The target is a galaxin-like repeats domain-containing protein from Ridgeia piscesae: MSRLQLVLCGLLLIACGSEGWFSDRKECSGTPYNSFTHLCCSDTLHEKTGFNDCCQGELYDKRTAFCWMSYSLMSYTLKCSGKPYHFRKEKCCGGQIMPTYDPSVDCCDGQIIDTSKYVCQKGNVKPL

The starting binder is a nanobody of 122 residues: QVQLQESGGGLVQAGGSLRLSCAASGTTSRILVSGWYRQAPGKEREFVATINLLGATKYADSVKGRFTISRDNAKNTVYLQMNSLKPEDTAVYYCAVLILDEGPDPELYTYWGQGTQVTVSS

The site lies mostly on strands and is rich in aromatic and other hydrophobic residues, including target Phe66, Trp68, Met69, Tyr71, Met74 and Leu78, along with Phe87 in a loop. Target Tyr85, Arg88 and Lys91 add polar groups. The binder engages this surface through all three CDRs and part of its framework. Numbering is sequential along each chain, with no antibody scheme applied.

Every structure and binding effect described here is computed rather than measured.

## Design 1: L98I

Problem: Determine whether the L98I variant retains, exceeds, or falls short of the predicted binding of the starting design.

Solution: It falls far short. Binder Leu98, in CDR3, rests against target Phe66 and Trp68, whereas with isoleucine the complex cannot be modelled reliably. Branching next to the backbone may fit these rings poorly, but there is no dependable structure to confirm it. The starting design remains the running best.

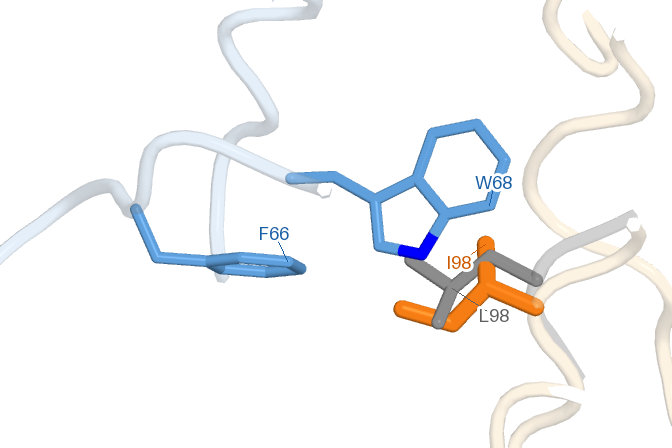
L98I beside target Phe66 and Trp68, with the old side chain in gray, the new one in orange and target residues in blue. Only one of the repeated predictions is pictured each time, with dashes for its possible hydrogen bonds; the text counts only contacts that most of the models share.

## Design 2: L98F

Problem: Would L98F likely compromise the hold of the binder on the target?

Solution: Yes, severely, according to the prediction. Phenylalanine could in principle stack with target Phe66 and Trp68, but no trustworthy binding arrangement emerges. Its rigid ring may not fit the space that leucine fills. Binder Leu98 stays.

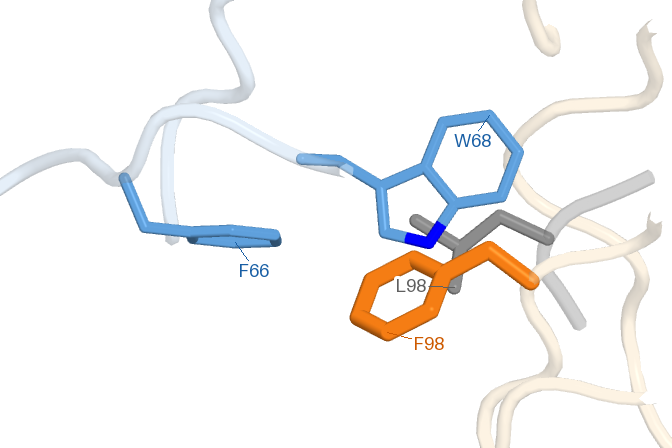
L98F with target Phe66 and Trp68.

## Design 3: L32T/L98N

Problem: Does L32T/L98N weaken or strengthen the grip of this binder?

Solution: Neither; the predicted grip is essentially unchanged. In CDR1, binder Thr32 keeps target Phe87 but loses Met74, while binder Asn98 keeps target Trp68 but loses Phe66. Among other rearrangements, binder Val33 reaches target Met74 and binder Thr50 reaches target Trp68, which may compensate for the smaller, more polar side chains. Neither mutation is kept.

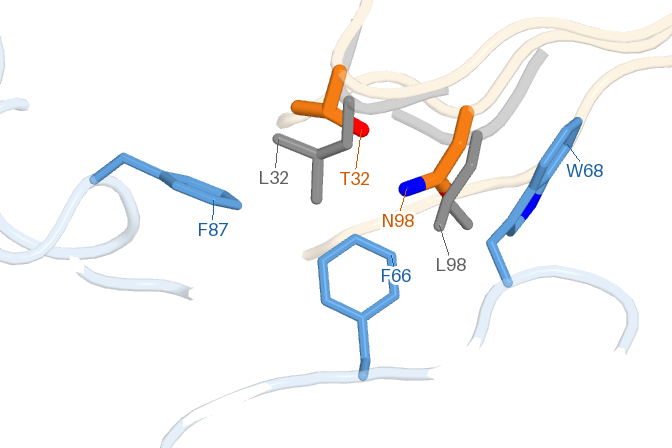
L32T/L98N near target Phe66, Trp68 and Phe87, with the old binder laid onto the new pose.

## Design 4: P106V/L108M

Problem: Describe the predicted binding consequence of P106V/L108M.

Solution: Improvement. In CDR3, binder Pro106 contacts target Arg88 and Thr100, and its valine replacement lies against target Phe87 and Thr100. Binder Met108 touches target Phe66 and Phe87, as leucine does. Removing the proline ring and adding a flexible methionine may let the loop settle more snugly, though neither can be credited alone. This design becomes the running best.

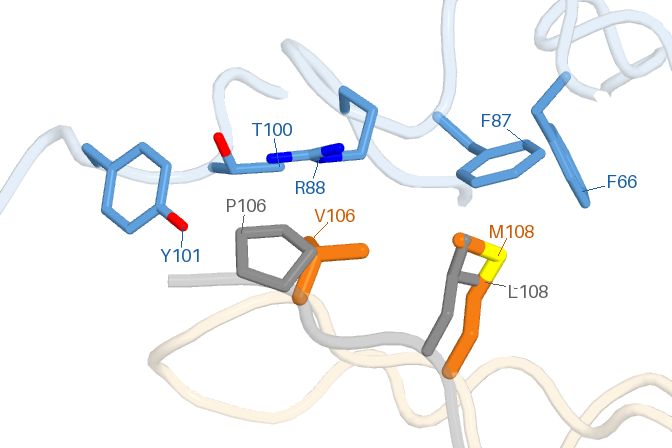
P106V/L108M with target Phe66, Phe87, Arg88, Thr100 and Tyr101.

## Design 5: E102Q

Problem: Is E102Q expected to increase the affinity of the binder for the target?

Solution: Yes, an increase is expected. Binder Glu102, in CDR3, hydrogen-bonds to target Tyr85 and, through its own backbone, to target Lys91. Glutamine still leans on that lysine but bonds instead to the backbone of target Phe87 and Glu90. An amide can donate hydrogen bonds to backbone carbonyls, which a carboxylate cannot, and this may explain the gain. E102Q is carried forward.

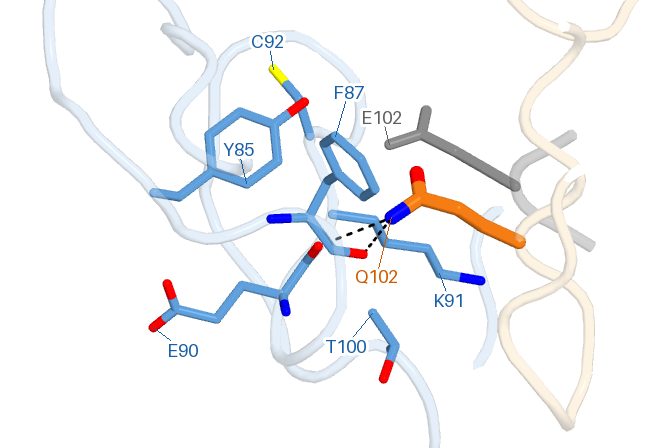
E102Q with target Tyr85, Phe87, Glu90 and Lys91.

## Design 6: L98F

Problem: Classify the predicted effect of L98F on the affinity of the new running best: enhancing, neutral, or detrimental?

Solution: Strongly detrimental. Binder Phe98 now meets target Phe66 and Trp68, as leucine does, but binder Met108 loses target Phe66, and binder Asn52 and Val106 lose target Met74 and Arg88, respectively. The ring appears to claim its place at the expense of other contacts. Leucine is retained.

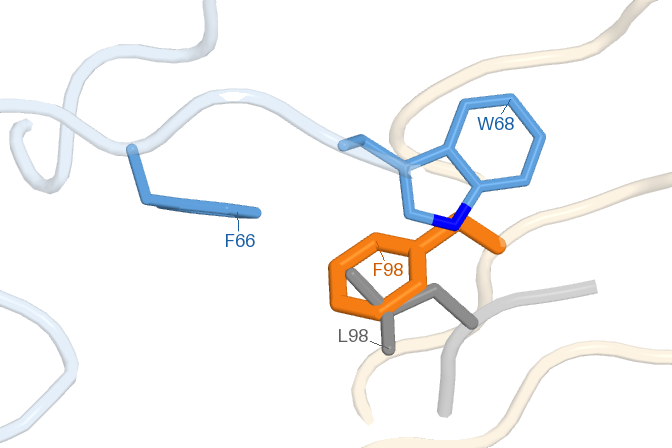
L98F beside target Phe66 and Trp68.

## Design 7: K58R

Problem: Determine whether K58R retains, exceeds, or falls short of the predicted binding of the running best.

Solution: It retains it. Binder Lys58, in CDR2, touches target Gln56 and hydrogen-bonds to its backbone. Arginine adds bonds to the backbone of target Cys55 and Tyr71, plus a salt bridge with target Glu58. These bring no clear benefit, perhaps because polar groups must give up water to form them. Lysine stays.

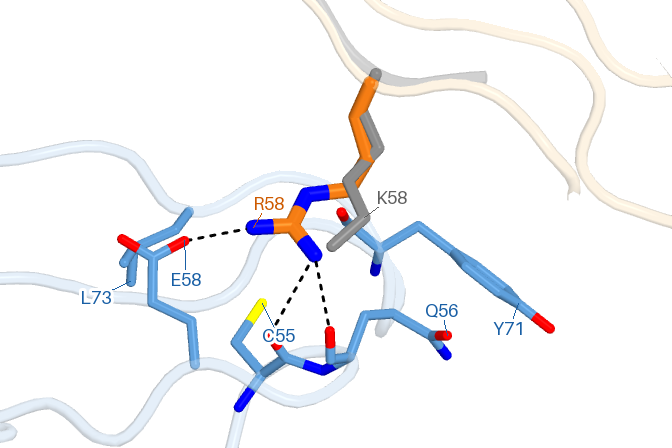
K58R with target Cys55, Gln56, Glu58 and Tyr71.

## Design 8: P104R

Problem: Would P104R likely compromise the hold on the target?

Solution: Unlikely; the modelled hold stays about the same. Binder Pro104, in CDR3, sits against target Tyr101, while arginine only grazes target Thr100, Asp102 and Pro103. Binder Gln102 gains a backbone hydrogen bond to target Lys91, so the proline contact may be either minor or compensated. The mutation is not adopted.

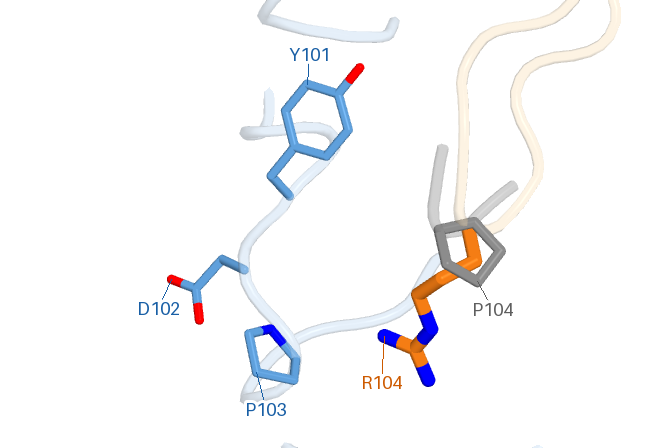
P104R with target Tyr101, Asp102 and Pro103.

## Design 9: L100Y

Problem: Does L100Y weaken or strengthen the predicted grip?

Solution: It weakens it. Binder position 100, in CDR3, contacts target Phe87 with either side chain, but with tyrosine present, binder Val106 no longer rests on target Arg88. The larger ring may disturb the loop without gaining a new partner. Binder Leu100 stays.

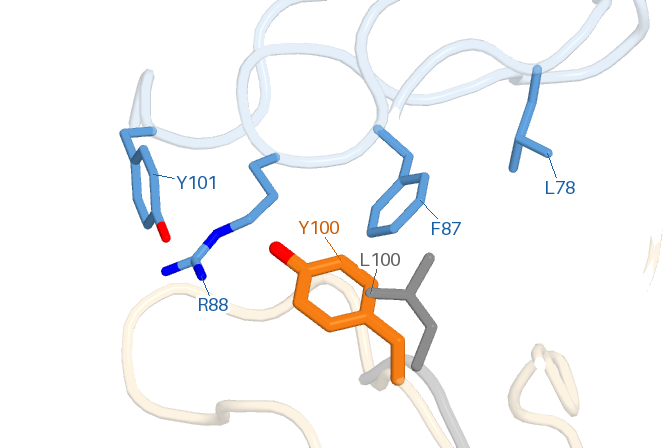
L100Y with target Leu78, Phe87, Arg88 and Tyr101.

## Design 10: V97W

Problem: Give the computed binding consequence of V97W.

Solution: Decline. Binder Val97, in CDR3, only brushes target Trp68, and tryptophan does no more. Binder Lys58 loses its bond to the backbone of target Gln56, while binder Thr50 trades packing for a hydrogen bond at target Ser72. The added bulk may act indirectly, since the local contacts do not explain the result. Valine is retained.

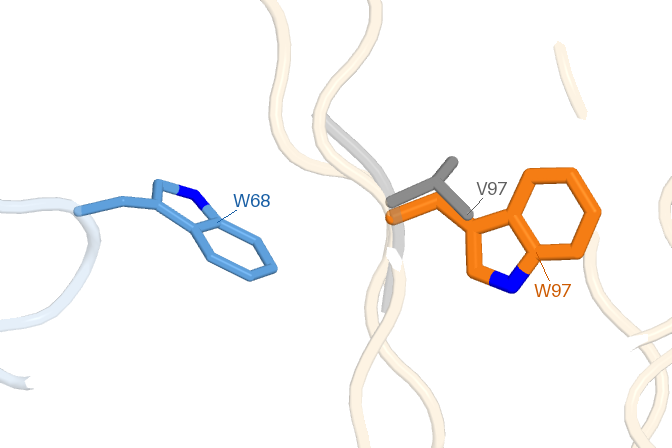
V97W with target Trp68.

## Design 11: L53V/L98Y

Problem: Is L53V/L98Y expected to increase affinity?

Solution: No; a decrease is expected. In CDR2, binder position 53 exchanges a glancing contact with target Leu78 for packing against Met74. Binder Tyr98 keeps target Phe66 and Trp68, but binder Met108 loses target Phe66, as it does with L98F in Design 6. That parallel suggests the ring is at fault, although the mutations are not separated. Both are dropped.

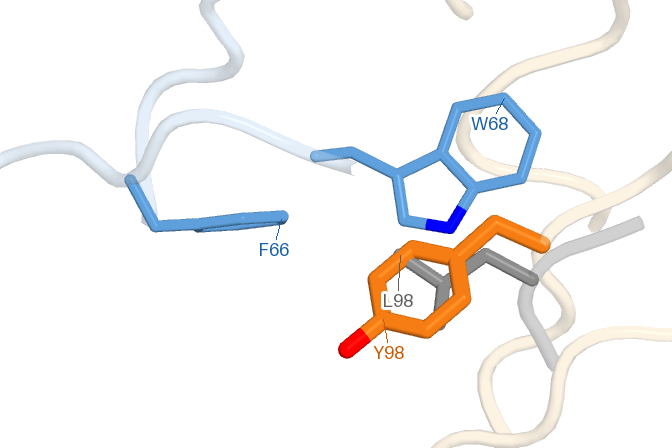
L98Y with target Phe66 and Trp68.

## Design 12: L98A

Problem: Classify the effect of L98A on predicted affinity: enhancing, neutral, or detrimental?

Solution: Detrimental, by a wide margin. Binder Ala98 reaches target Trp68 but no longer Phe66, and binder Met108 loses target Phe87. Both size and shape seem to matter here: asparagine, tolerated alongside L32T, resembles leucine in length and branch point, unlike alanine, isoleucine or the aromatics. Binder Leu98 stays.

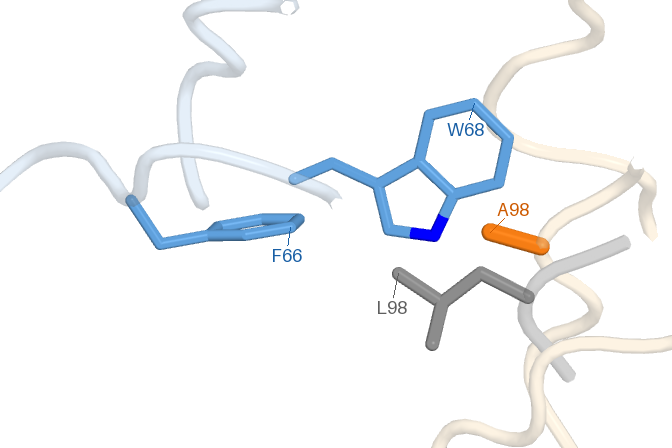
L98A with target Phe66 and Trp68.

## Design 13: V106D

Problem: Determine whether V106D retains, exceeds, or falls short of the modelled binding of the running best.

Solution: It falls short. In the running best, binder Val106 lies against target Arg88 and Thr100. Aspartate hydrogen-bonds to the threonine but loses the arginine, forming no salt bridge despite its opposite charge. Binder Gln102 also loses its bond to the backbone of target Phe87. Nonpolar packing seems to suit this spot better, and valine is kept.

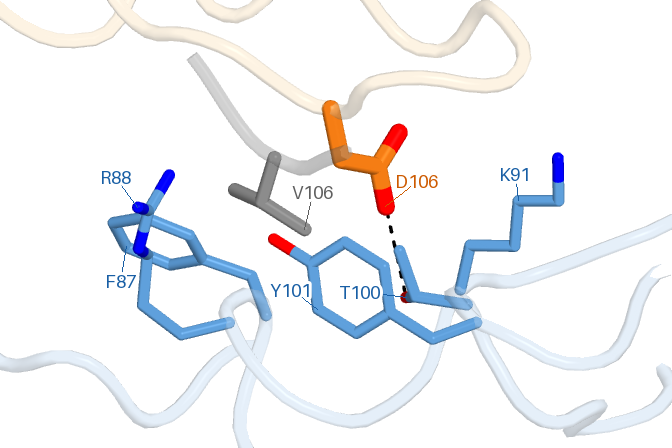
V106D with target Phe87, Arg88, Lys91 and Thr100.

## Design 14: V33I

Problem: Would V33I likely compromise the hold of the binder?

Solution: Unlikely; the hold is predicted to tighten. Binder Val33, in CDR1, touches target Trp68 and Met74. Isoleucine keeps both and extends to target Phe66 and Ser72, while binder Thr50 gains a hydrogen bond to that serine. The extra carbon probably fills spare room on the hydrophobic strand surface. V33I joins the running best.

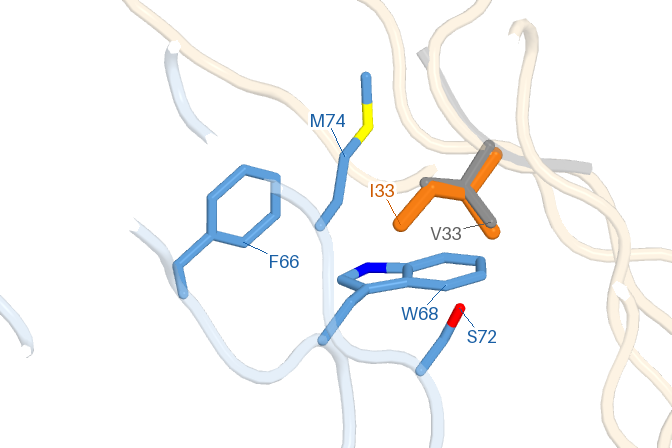
V33I with target Phe66, Trp68, Ser72 and Met74.

## Design 15: L32Q

Problem: Does L32Q weaken or strengthen the computed grip?

Solution: It weakens it greatly. Binder Leu32 spans target Met74 and Phe87, whereas glutamine holds only the methionine. The binder shifts, its Ile33 losing target Phe66 and its Thr50 losing target Trp68 and the bond to Ser72. New bonds from binder Lys58 to the target backbone do not make up for this. Threonine keeps target Phe87 and is tolerated in Design 3, so losing that contact may matter more than polarity itself. Leucine stays.

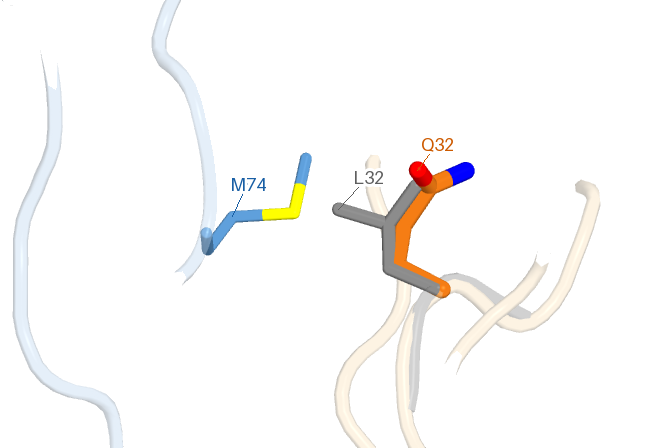
L32Q near target Met74, with the old binder laid onto the new pose.

## Design 16: Q102M/T110M

Problem: Describe the predicted binding consequence of Q102M/T110M or two.

Solution: Steep decline. Both CDR3 methionines preserve packing, binder Met102 against target Lys91 and binder Met110 against target Trp68 and Met69. Gone, however, are the glutamine's hydrogen bonds to the target backbone and the threonine's to target Trp68. Binder Thr50 and Ala96 also lose that tryptophan. Lost polar anchoring is a plausible cause, though each mutation's share is unknown. Neither is kept.

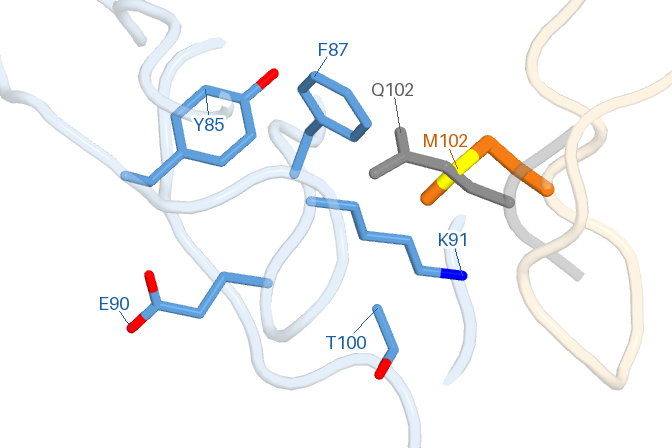
Q102M with target Tyr85, Phe87, Glu90 and Lys91.

## Design 17: L53I/M108L

Problem: Is L53I/M108L expected to increase affinity for the target?

Solution: No; little change is expected. Binder Ile53 keeps target Met74 but gives up Leu78, and binder Leu108 covers target Phe66 and Phe87 as methionine does. These hydrophobic exchanges seem tolerated together, which suggests that methionine is not essential at binder position 108. The running best is unchanged.

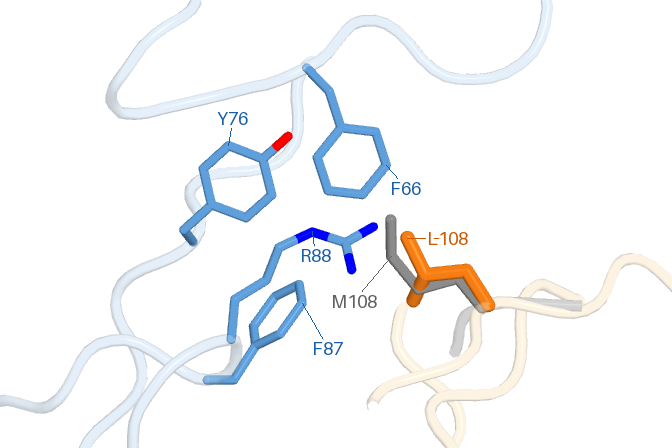
M108L with target Phe66, Tyr76, Phe87 and Arg88.

## Design 18: Q102E/Y109P

Problem: Classify the effect of Q102E/Y109P on computed affinity: enhancing, neutral, or detrimental?

Solution: Neutral. Binder Glu102 stays against target Lys91 but lacks the bonds to the backbone of target Phe87 and Glu90. Binder position 109, also in CDR3, makes no lasting target contact with either residue, while binder Met108 gains target Arg88. Given Design 5, proline may offset the loss of glutamine by shaping the loop, but it is not tested alone. Neither mutation is adopted.

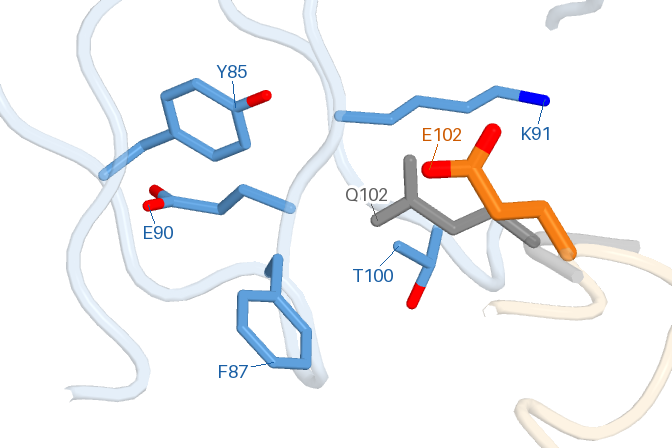
Q102E with target Tyr85, Phe87, Glu90 and Lys91.

## The overall best

Design 14, carrying V33I/E102Q/P106V/L108M, is the overall best. Its interface is confidently modelled, and it is predicted to bind far better than the starting nanobody.

Its sequence is: QVQLQESGGGLVQAGGSLRLSCAASGTTSRILISGWYRQAPGKEREFVATINLLGATKYADSVKGRFTISRDNAKNTVYLQMNSLKPEDTAVYYCAVLILDQGPDVEMYTYWGQGTQVTVSS

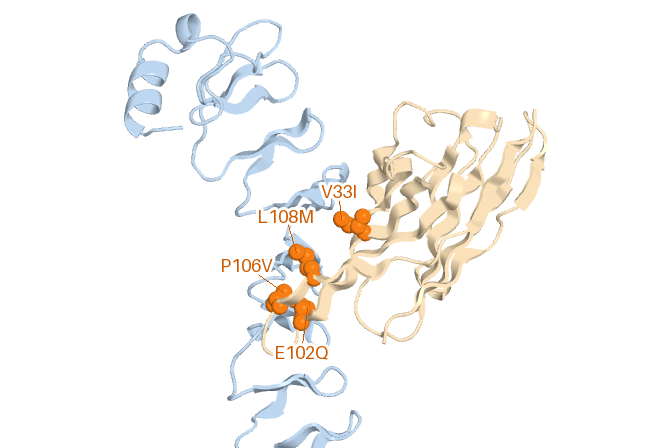
The whole final complex, with the target in pale blue, the binder in pale orange and the side chains of V33I/E102Q/P106V/L108M as orange spheres.

## What this target wants from a binder

The predictions favor closely fitted nonpolar side chains over target Phe66, Trp68, Met74 and Phe87. On the binder, that means leucine at 32, 98 and 100, isoleucine at 33, and methionine or probably leucine at 108. Binder Val106 extends the packing to target Arg88 and Thr100, while the untested framework aromatics Tyr37, Phe47 and Trp112 cover target Met69 and Tyr71.

Among polar contacts, the predictions favor binder Gln102 as a donor to the target backbone and, less certainly, binder Thr110 as a partner for target Trp68. Arginine at binder position 58 or 104 brings no predicted gain.

The changes to avoid on the binder are aromatic rings at 97, 98 and 100, alanine or isoleucine at 98, glutamine at 32, aspartate at 106, and methionines at 102 and 110 together. On this aromatic surface, the predictions reward a snug fit more than added bulk.